# Nanobody mutations against the Synergistaceae nucleoid-associated protein GXZ13_02155

The starting design was a 121-residue nanobody that laid its CDR3 along a strand of GXZ13_02155, a nucleoid-associated protein from a Synergistaceae bacterium. All structures and binding effects here were computed with a model, not measured.

Target sequence (possibly one domain of the protein): MKMDKLLKQAKILQEQMDKMQKELSQKIIIGEAGGGMVKIEMNGNGEALSVSISPEVVNSDDIEMLEDLVLAALKDAILKKEDISNKNINSISQNFGDLPNWI

Starting nanobody: QVQLVESGGGLVQAGGSLRLSCAASGFTGDVWRMEWYRQAPGKEREGGDKIASAGHGTRYADSVKGRFTISRDNAKNTVYLQMNSLKPEDTAVYYCNVKIPIEENIFESYWGQGTQVTVSA

Modelled complex:
Amino acid sequence: MKMDKLLKQAKILQEQMDKMQKELSQKIIIGEAGGGMVKIEMNGNGEALSVSISPEVVNSDDIEMLEDLVLAALKDAILKKEDISNKNINSISQNFGDLPNWI
Amino acid sequence: QVQLVESGGGLVQAGGSLRLSCAASGFTGDVWRMEWYRQAPGKEREGGDKIASAGHGTRYADSVKGRFTISRDNAKNTVYLQMNSLKPEDTAVYYCNVKIPIEENIFESYWGQGTQVTVSA
């Protein structure tokens, strides 16, 4: 009874996590900086998909500005991805209550 | 529910032309970006190779530049891929992808089922 119930609950949780991964991979997030001059595309699982850089910020005499914009765009994308991820994790947690109370 | 219907694939001799289309329906609002991908036989790559995009800039993969043209008809929510000067190397399943906004800078991605293009020598 207890072992069989634990195995069934673990399978249900694994299936919900797999479904969440699929749903998150379909979410596309754009992080940006410099008014959109640097954009980073990421999915909800945190996979980087593309980078877009306006030629206006490409200047060999000021690489630091480009580096700062890329970092800012990446941080923006990561914050949005973390917010989406946290909402999905909280939804799963609410389906099982707090952390599983296994006896 | 979002549906993408690809059409226009088939068998064509090298040097020939085909026009693919992808009609998107089952949603409200605008398509933000439309893309074409292809998966060649025996080459396994996650999601295939992106070969053209339209919607926020038009871009082509080097392998198709000058031969393929992406266009869109916003009234019909349809994207087209005009393929000219086809080569046996273009043989692949061609997939349409659309990105639909759900929030600012957040989109949902949808894929078609694919259409076969075969280019004989």

Numbering is sequential along each chain rather than by an antibody scheme. CDR3 residues Asn105, Phe107 and Ser109 made backbone hydrogen bonds with target Ile30, Ile28 and Gln26, respectively. In CDR1, Trp32 rested on target Ile30 and Arg33 formed a salt bridge with target Glu41. Each round mutated the current lead, the best nanobody so far, and was compared with it.

## Round 1: Phe107Gln + Glu108Asp

Phe107 covered target Ile28 and Ile30, while Glu108 formed a salt bridge with target Lys27. Predicted binding was sharply reduced, and the model could not place the mutant reliably. Removing a ring from two greasy side chains probably cost packing, though the shorter acid may also have contributed.

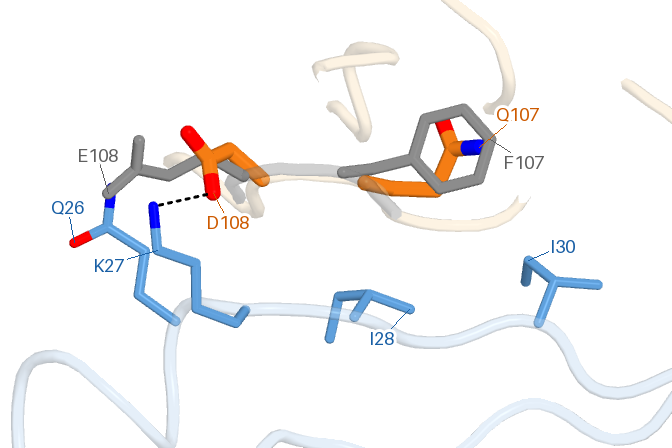
Phe107Gln + Glu108Asp near target Gln26, Lys27, Ile28 and Ile30, with old side chains gray, new ones orange and target residues blue. The close-ups each come from a single predicted structure, whose polar contacts are dashed; a bond that most other predictions lack is treated as absent in the text.

## Round 2: Asn105Glu + Ile106Val + Phe107Trp

Asn105 held target Ile30 and hydrogen-bonded to Glu32, Ile106 touched target Ile84, and Phe107 covered the strand isoleucines. Predicted binding was essentially unchanged, so the lead stayed. Glu105 exchanged the earlier contacts for a salt bridge with target Lys80, and Val106 touched target Ile29 and Ile84. Trp107 kept phenylalanine's contacts, suggesting that another aromatic could serve.

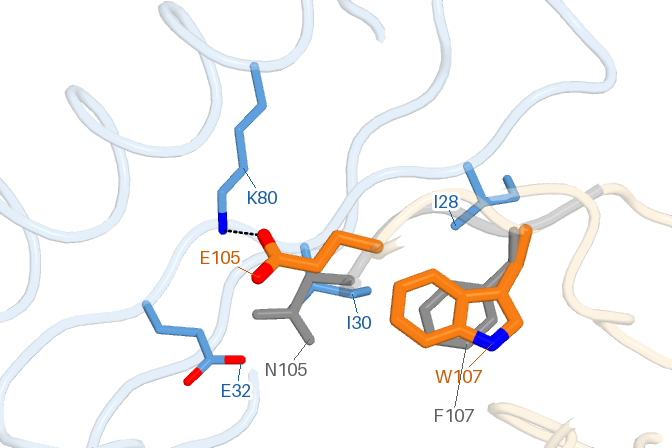
Phe107Trp and Asn105Glu with target Ile28, Ile30, Glu32 and Lys80.

## Round 3: Ile102Glu + Asn105Leu + Phe107Val

Ile102 lay against target Lys27, with Asn105 and Phe107 along the strand. The mutations were predicted to diminish binding greatly, and no dependable pose emerged. Valine, though hydrophobic, may have been too small to span both target isoleucines.

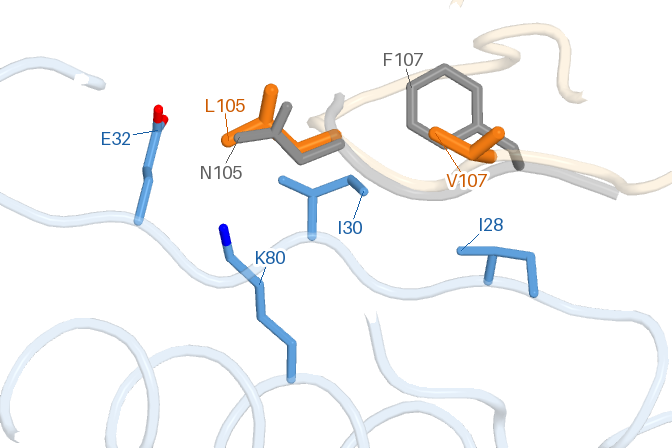
Asn105Leu and Phe107Val with target Ile28, Ile30, Glu32 and Lys80.

## Round 4: Phe107Gln + Ser109Trp

Phe107 and Ser109 both touched target Ile28, and the serine also met Gln26. This pair was expected to hurt binding, and its placement was uncertain. The missing ring at 107 or crowding at 109 could have been responsible.

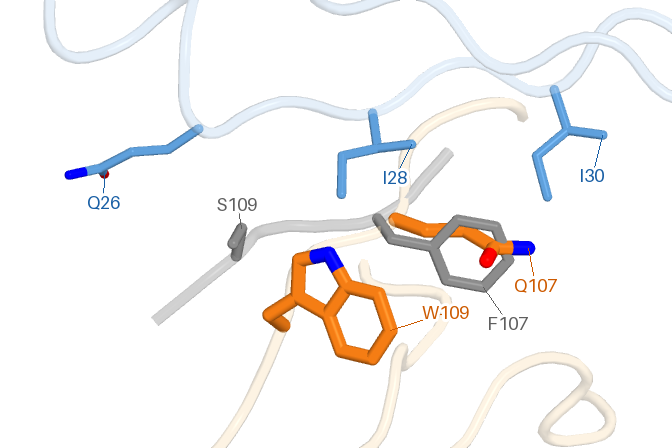
Phe107Gln + Ser109Trp with target Gln26, Ile28 and Ile30.

## Round 5: Asn105His + Ile106Trp + Glu108Pro

The original residues contacted target Ile30 and Glu32, Ile84, and Lys27, respectively. Predicted binding fell steeply, without a trustworthy pose. Proline removed a charge partner and may have distorted the paired backbone, while tryptophan added considerable bulk.

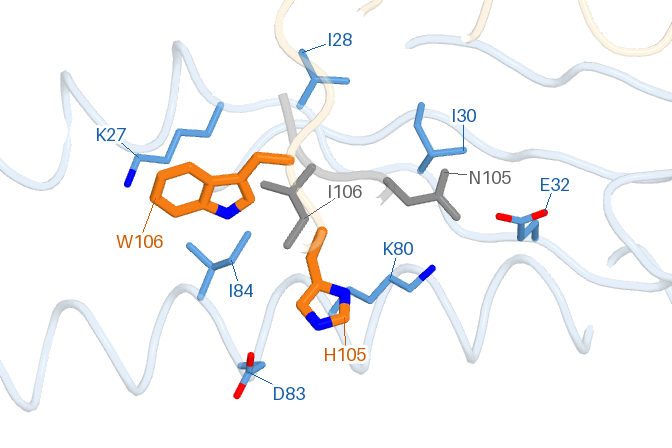
Asn105His and Ile106Trp with target Lys27, Ile28, Ile30, Glu32, Lys80, Asp83 and Ile84.

## Round 6: Phe107Tyr + Ser109Ala

Phe107 paired with target Ile28 and Ser109 with target Gln26. Predicted binding was improved, and this became the current lead. Both backbone bonds survived, and Tyr107 still covered target Ile28 and Ile30, although Ala109 left Ile28. In CDR1, Trp32 gained contact with target Lys39 and a hydrogen bond to Glu41, and Arg33 bonded to target Ser50. These conservative changes may have seated the nanobody better, but neither was tested alone.

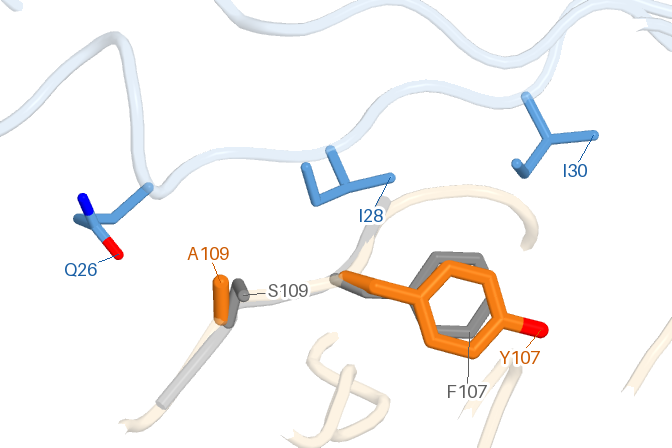
Phe107Tyr + Ser109Ala with target Gln26, Ile28 and Ile30.

## Round 7: Tyr107Asn + Glu108Asp

Tyr107 lay over the strand isoleucines, and Glu108 touched target Gln26 and bridged to Lys27. The pair was expected to reduce affinity severely. Asp108 left Gln26 but kept the salt bridge, while Asn107 retained only its backbone bond, pointing to lost ring packing as the likelier cause.

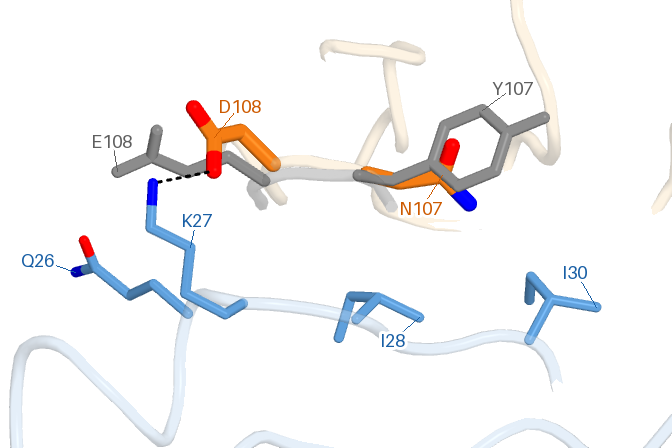
Tyr107Asn + Glu108Asp with target Gln26, Lys27, Ile28 and Ile30.

## Round 8: Pro101Asp + Asn105Gly

Pro101 had no consistent target contact, whereas Asn105 engaged target Ile30 and Glu32. Predicted binding was greatly reduced, with no reliable docking. Replacing proline and adding glycine together may have left CDR3 too flexible.

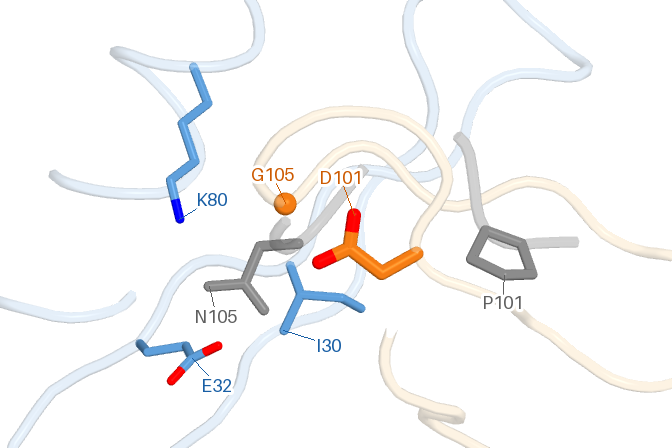
Pro101Asp + Asn105Gly with target Ile30, Glu32 and Lys80.

## Round 9: Glu46Phe + Ile106Glu + Tyr107Val

Framework Glu46 grazed target Lys22, Ile106 touched target Ile29 and Ile84, and Tyr107 covered target Ile28 and Ile30. These mutations were expected to hurt badly, and the pose was unresolved. A charge among isoleucines and the missing ring were both plausible causes.

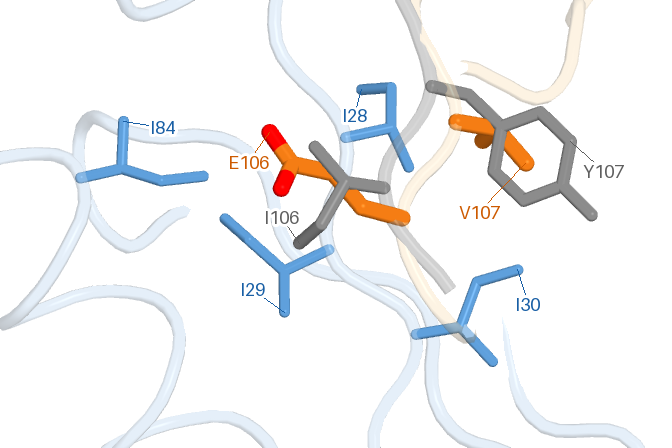
Tyr107Val and Ile106Glu with target Ile28, Ile29, Ile30 and Ile84.

## Round 10: Asn105Met + Tyr107Phe

Asn105 bonded to target Glu32, and both residues touched target Ile30. The combination was predicted to diminish binding. Backbone pairing held, but Met105 lacked the Glu32 bond and Phe107 no longer covered target Ile28. The nanobody also lost contacts from Ile106 to target Ile29 and from Trp111 to target Gln26, suggesting a looser fit.

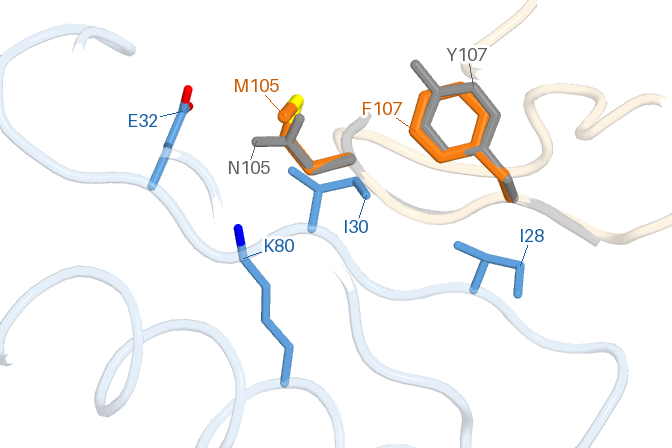
Asn105Met + Tyr107Phe with target Ile28, Ile30, Glu32 and Lys80.

## Round 11: Asn105Thr + Ile106Val + Ala109Gly

Asn105 contacted target Ile30 and Glu32, Ile106 target Ile29 and Ile84, and Ala109 target Gln26. Predicted binding dropped markedly. Thr105 kept only its backbone bond, Val106 touched only Ile84, and Gly109 lost its backbone bond to Gln26, as Trp111 lost its own bond there. Glycine may have frayed that end of the pairing.

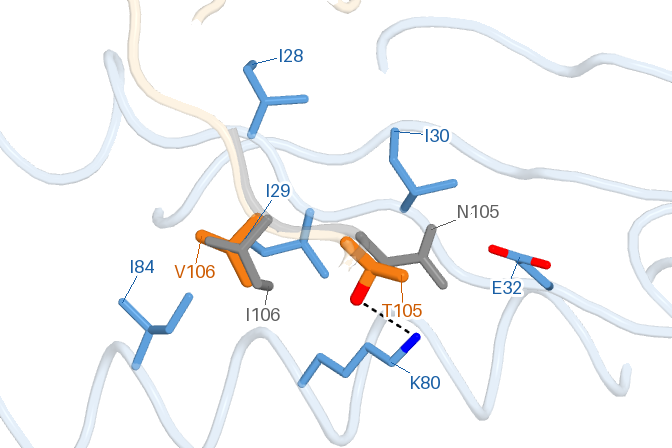
Asn105Thr and Ile106Val with target Ile28, Ile29, Ile30, Glu32, Lys80 and Ile84.

## Round 12: Ile102Leu + Asn105Gly + Glu108Gln

Ile102 only brushed target Lys27, Asn105 engaged target Ile30 and Glu32, and Glu108 bridged to Lys27. The trio was expected to enhance affinity and became the current lead. Leu102 settled against Lys27, Gly105 kept the backbone bond, and Gln108 hydrogen-bonded to Lys27 and the backbone of target Gln26.

The pose shifted, bringing framework Tyr37 and Gln39 onto target Trp102 and ending a repulsive approach between nanobody Glu104 and target Glu32. These gains apparently outweighed lost packing on target Ile28 and Ile29. Gly105 had also appeared in round 8, so its companion mutations probably mattered.

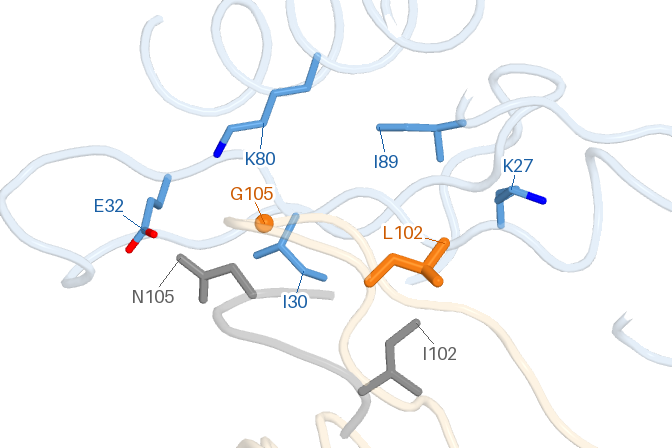
Asn105Gly and Ile102Leu with target Lys27, Ile30, Glu32, Lys80 and Ile89.

## Round 13: Tyr107Ala + Gln108Tyr

Tyr107 now rested on target Ile30, and Gln108 bonded to target Gln26 and Lys27. Predicted binding was reduced. Ala107 kept only its backbone bond, and Tyr108 leaned on Lys27 without hydrogen bonding. The nanobody moved and its Tyr37 and Gln39 left target Trp102, probably compounding the loss.

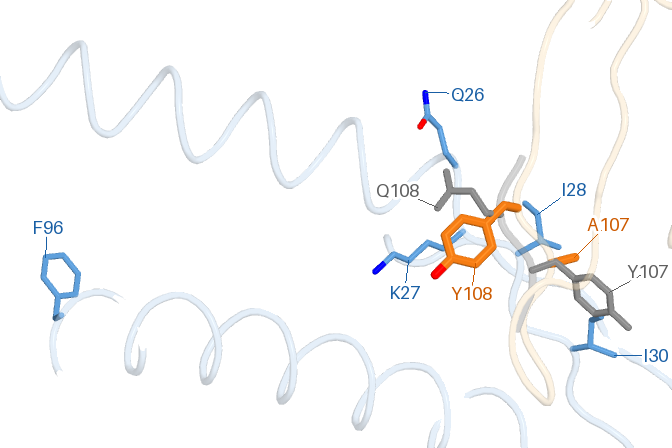
Tyr107Ala + Gln108Tyr with target Gln26, Lys27, Ile28, Ile30 and Phe96.

## Round 14: Gly47Ile + Gln108Ile

Framework Gly47 skimmed target Trp102, while Gln108 held target Gln26 and Lys27. A large reduction in affinity was expected. Ile47 found no stable partner, and Ile108, whose side chain cannot hydrogen-bond, hardly reached either residue. The pose shifted and Tyr37 and Gln39 again left target Trp102, which either mutation could have caused.

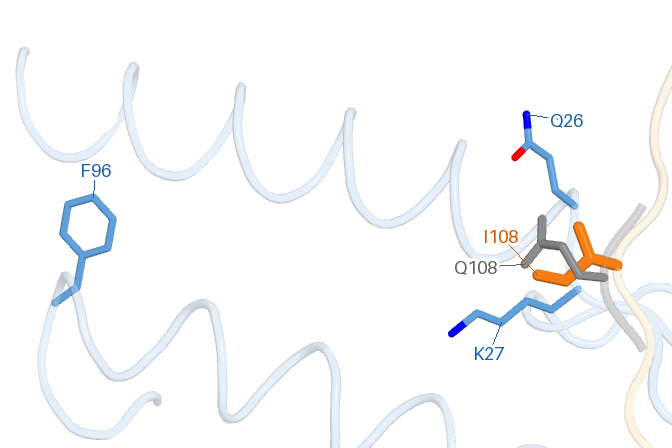
Gln108Ile with target Gln26, Lys27 and Phe96.

## Round 15: Tyr107Ala + Gln108Val

Tyr107 supplied packing on target Ile30, and Gln108 polar bonds to target Gln26 and Lys27. This pair was predicted to diminish binding strongly. Ala107 lost the packing, Val108 touched only Gln26, and the shifted nanobody lost contacts with target Glu41 and Trp102. The larger drop than in round 13 suggested that short, branched valine suited 108 less than tyrosine did.

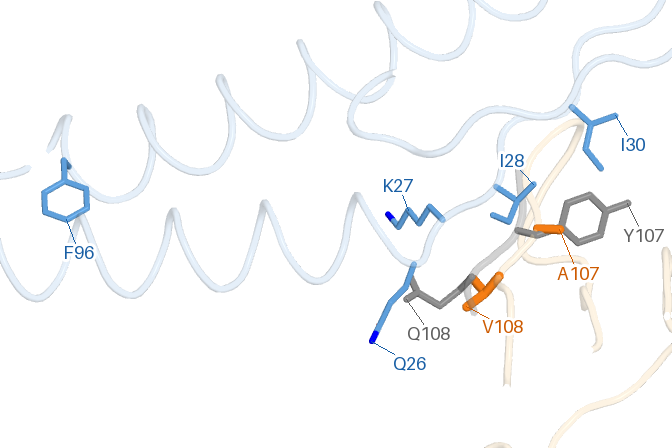
Tyr107Ala + Gln108Val with target Gln26, Lys27, Ile28, Ile30 and Phe96.

## Round 16: Lys99His + Glu103Tyr

In CDR3, Lys99 lay on target Ile28, while Glu103 bridged to target Lys87 and touched Ile89. The mutations were predicted to boost binding and were carried forward as the current lead. His99 stayed on Ile28, Tyr103 rested against Lys87 and Ile89, and Ile106 gained target Lys80. Nanobody Gln39 lost its hydrogen bond to target Trp102, and Trp111 left target Leu99. Ring packing may have repaid the lost salt bridge, though histidine's share was unknown.

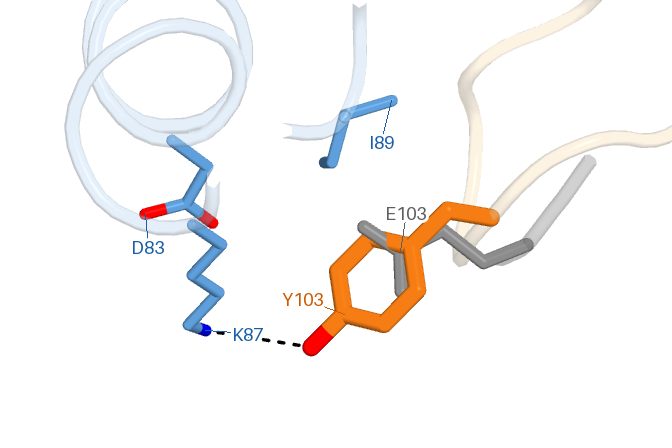
Glu103Tyr with target Asp83, Lys87 and Ile89.

## Round 17: Gly48Val + Tyr107Gly

Framework Gly48 lightly touched target Trp102, and Tyr107 covered target Ile30. Predicted binding was heavily reduced. Val48 made no lasting contact, Gly107 kept only its backbone bond, and the shifted pose drew Leu102 and Gln108 off target Lys27. Backbone pairing at 107 again seemed insufficient without a ring.

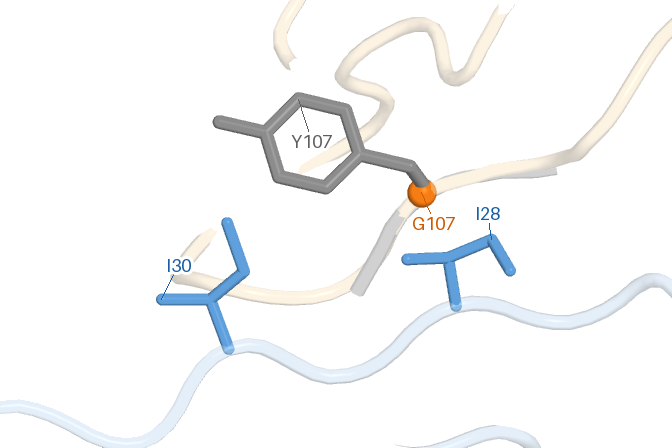
Tyr107Gly with target Ile28 and Ile30.

## Round 18: Gly47Asn + Ile106Phe + Tyr110His

Gly47 grazed target Trp102, Ile106 touched target Lys80, and Tyr110 lay on target Phe96. The set was expected to hurt considerably. Phe106 reached target Ile29, Lys80 and Ile84, but Asn47 and His110 had no stable partners. The pose moved, costing packing on target Lys27 and Trp102, which apparently outweighed the new contacts.

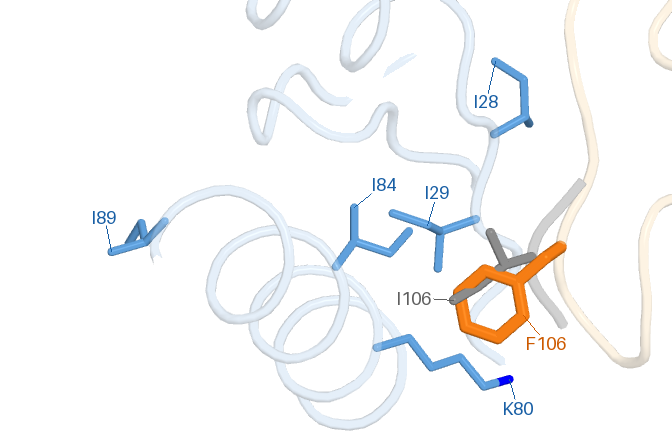
Ile106Phe with target Ile28, Ile29, Lys80, Ile84 and Ile89.

## The resulting design

The best design came from round 16 and carried Lys99His + Ile102Leu + Glu103Tyr + Asn105Gly + Phe107Tyr + Glu108Gln + Ser109Ala. Its predicted binding was greatly improved over the start, with a confidently modelled interface.

Final nanobody: QVQLVESGGGLVQAGGSLRLSCAASGFTGDVWRMEWYRQAPGKEREGGDKIASAGHGTRYADSVKGRFTISRDNAKNTVYLQMNSLKPEDTAVYYCNVHIPLYEGIYQAYWGQGTQVTVSA

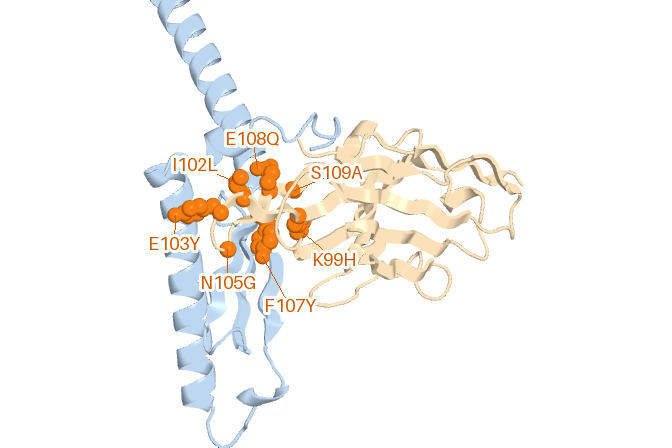
The final complex, with the target pale blue, the nanobody pale orange and side chains that differ from the start as orange spheres.

## What the predictions favored

The predictions favored a CDR3 whose backbone at 105, 107 and 109 paired with target Ile30, Ile28 and Gln26. Position 107 called for an aromatic ring over Ile30, since every non-aromatic replacement belonged to a design with reduced predicted binding. Glycine at 105 and alanine at 109 fitted, and 108 suited a long polar side chain reaching target Gln26 and Lys27.

Around this core, the preferred design placed His99 on target Ile28, Leu102 against target Lys27, Ile89 and Ile92, Tyr103 against target Lys87 and Ile89, and Tyr110 on target Phe96. Its Trp32 and Arg33 held target Glu41, while framework Tyr37, Gln39, Tyr95 and Trp111 gathered around target Trp102.

Changes to avoid included aspartate, proline or branched hydrophobics at 108, charge or large rings at 106, glycine or tryptophan at 109, and replacing Pro101, Gly47 or Gly48. Every mutation was tested in combination, so these preferences remained inferences.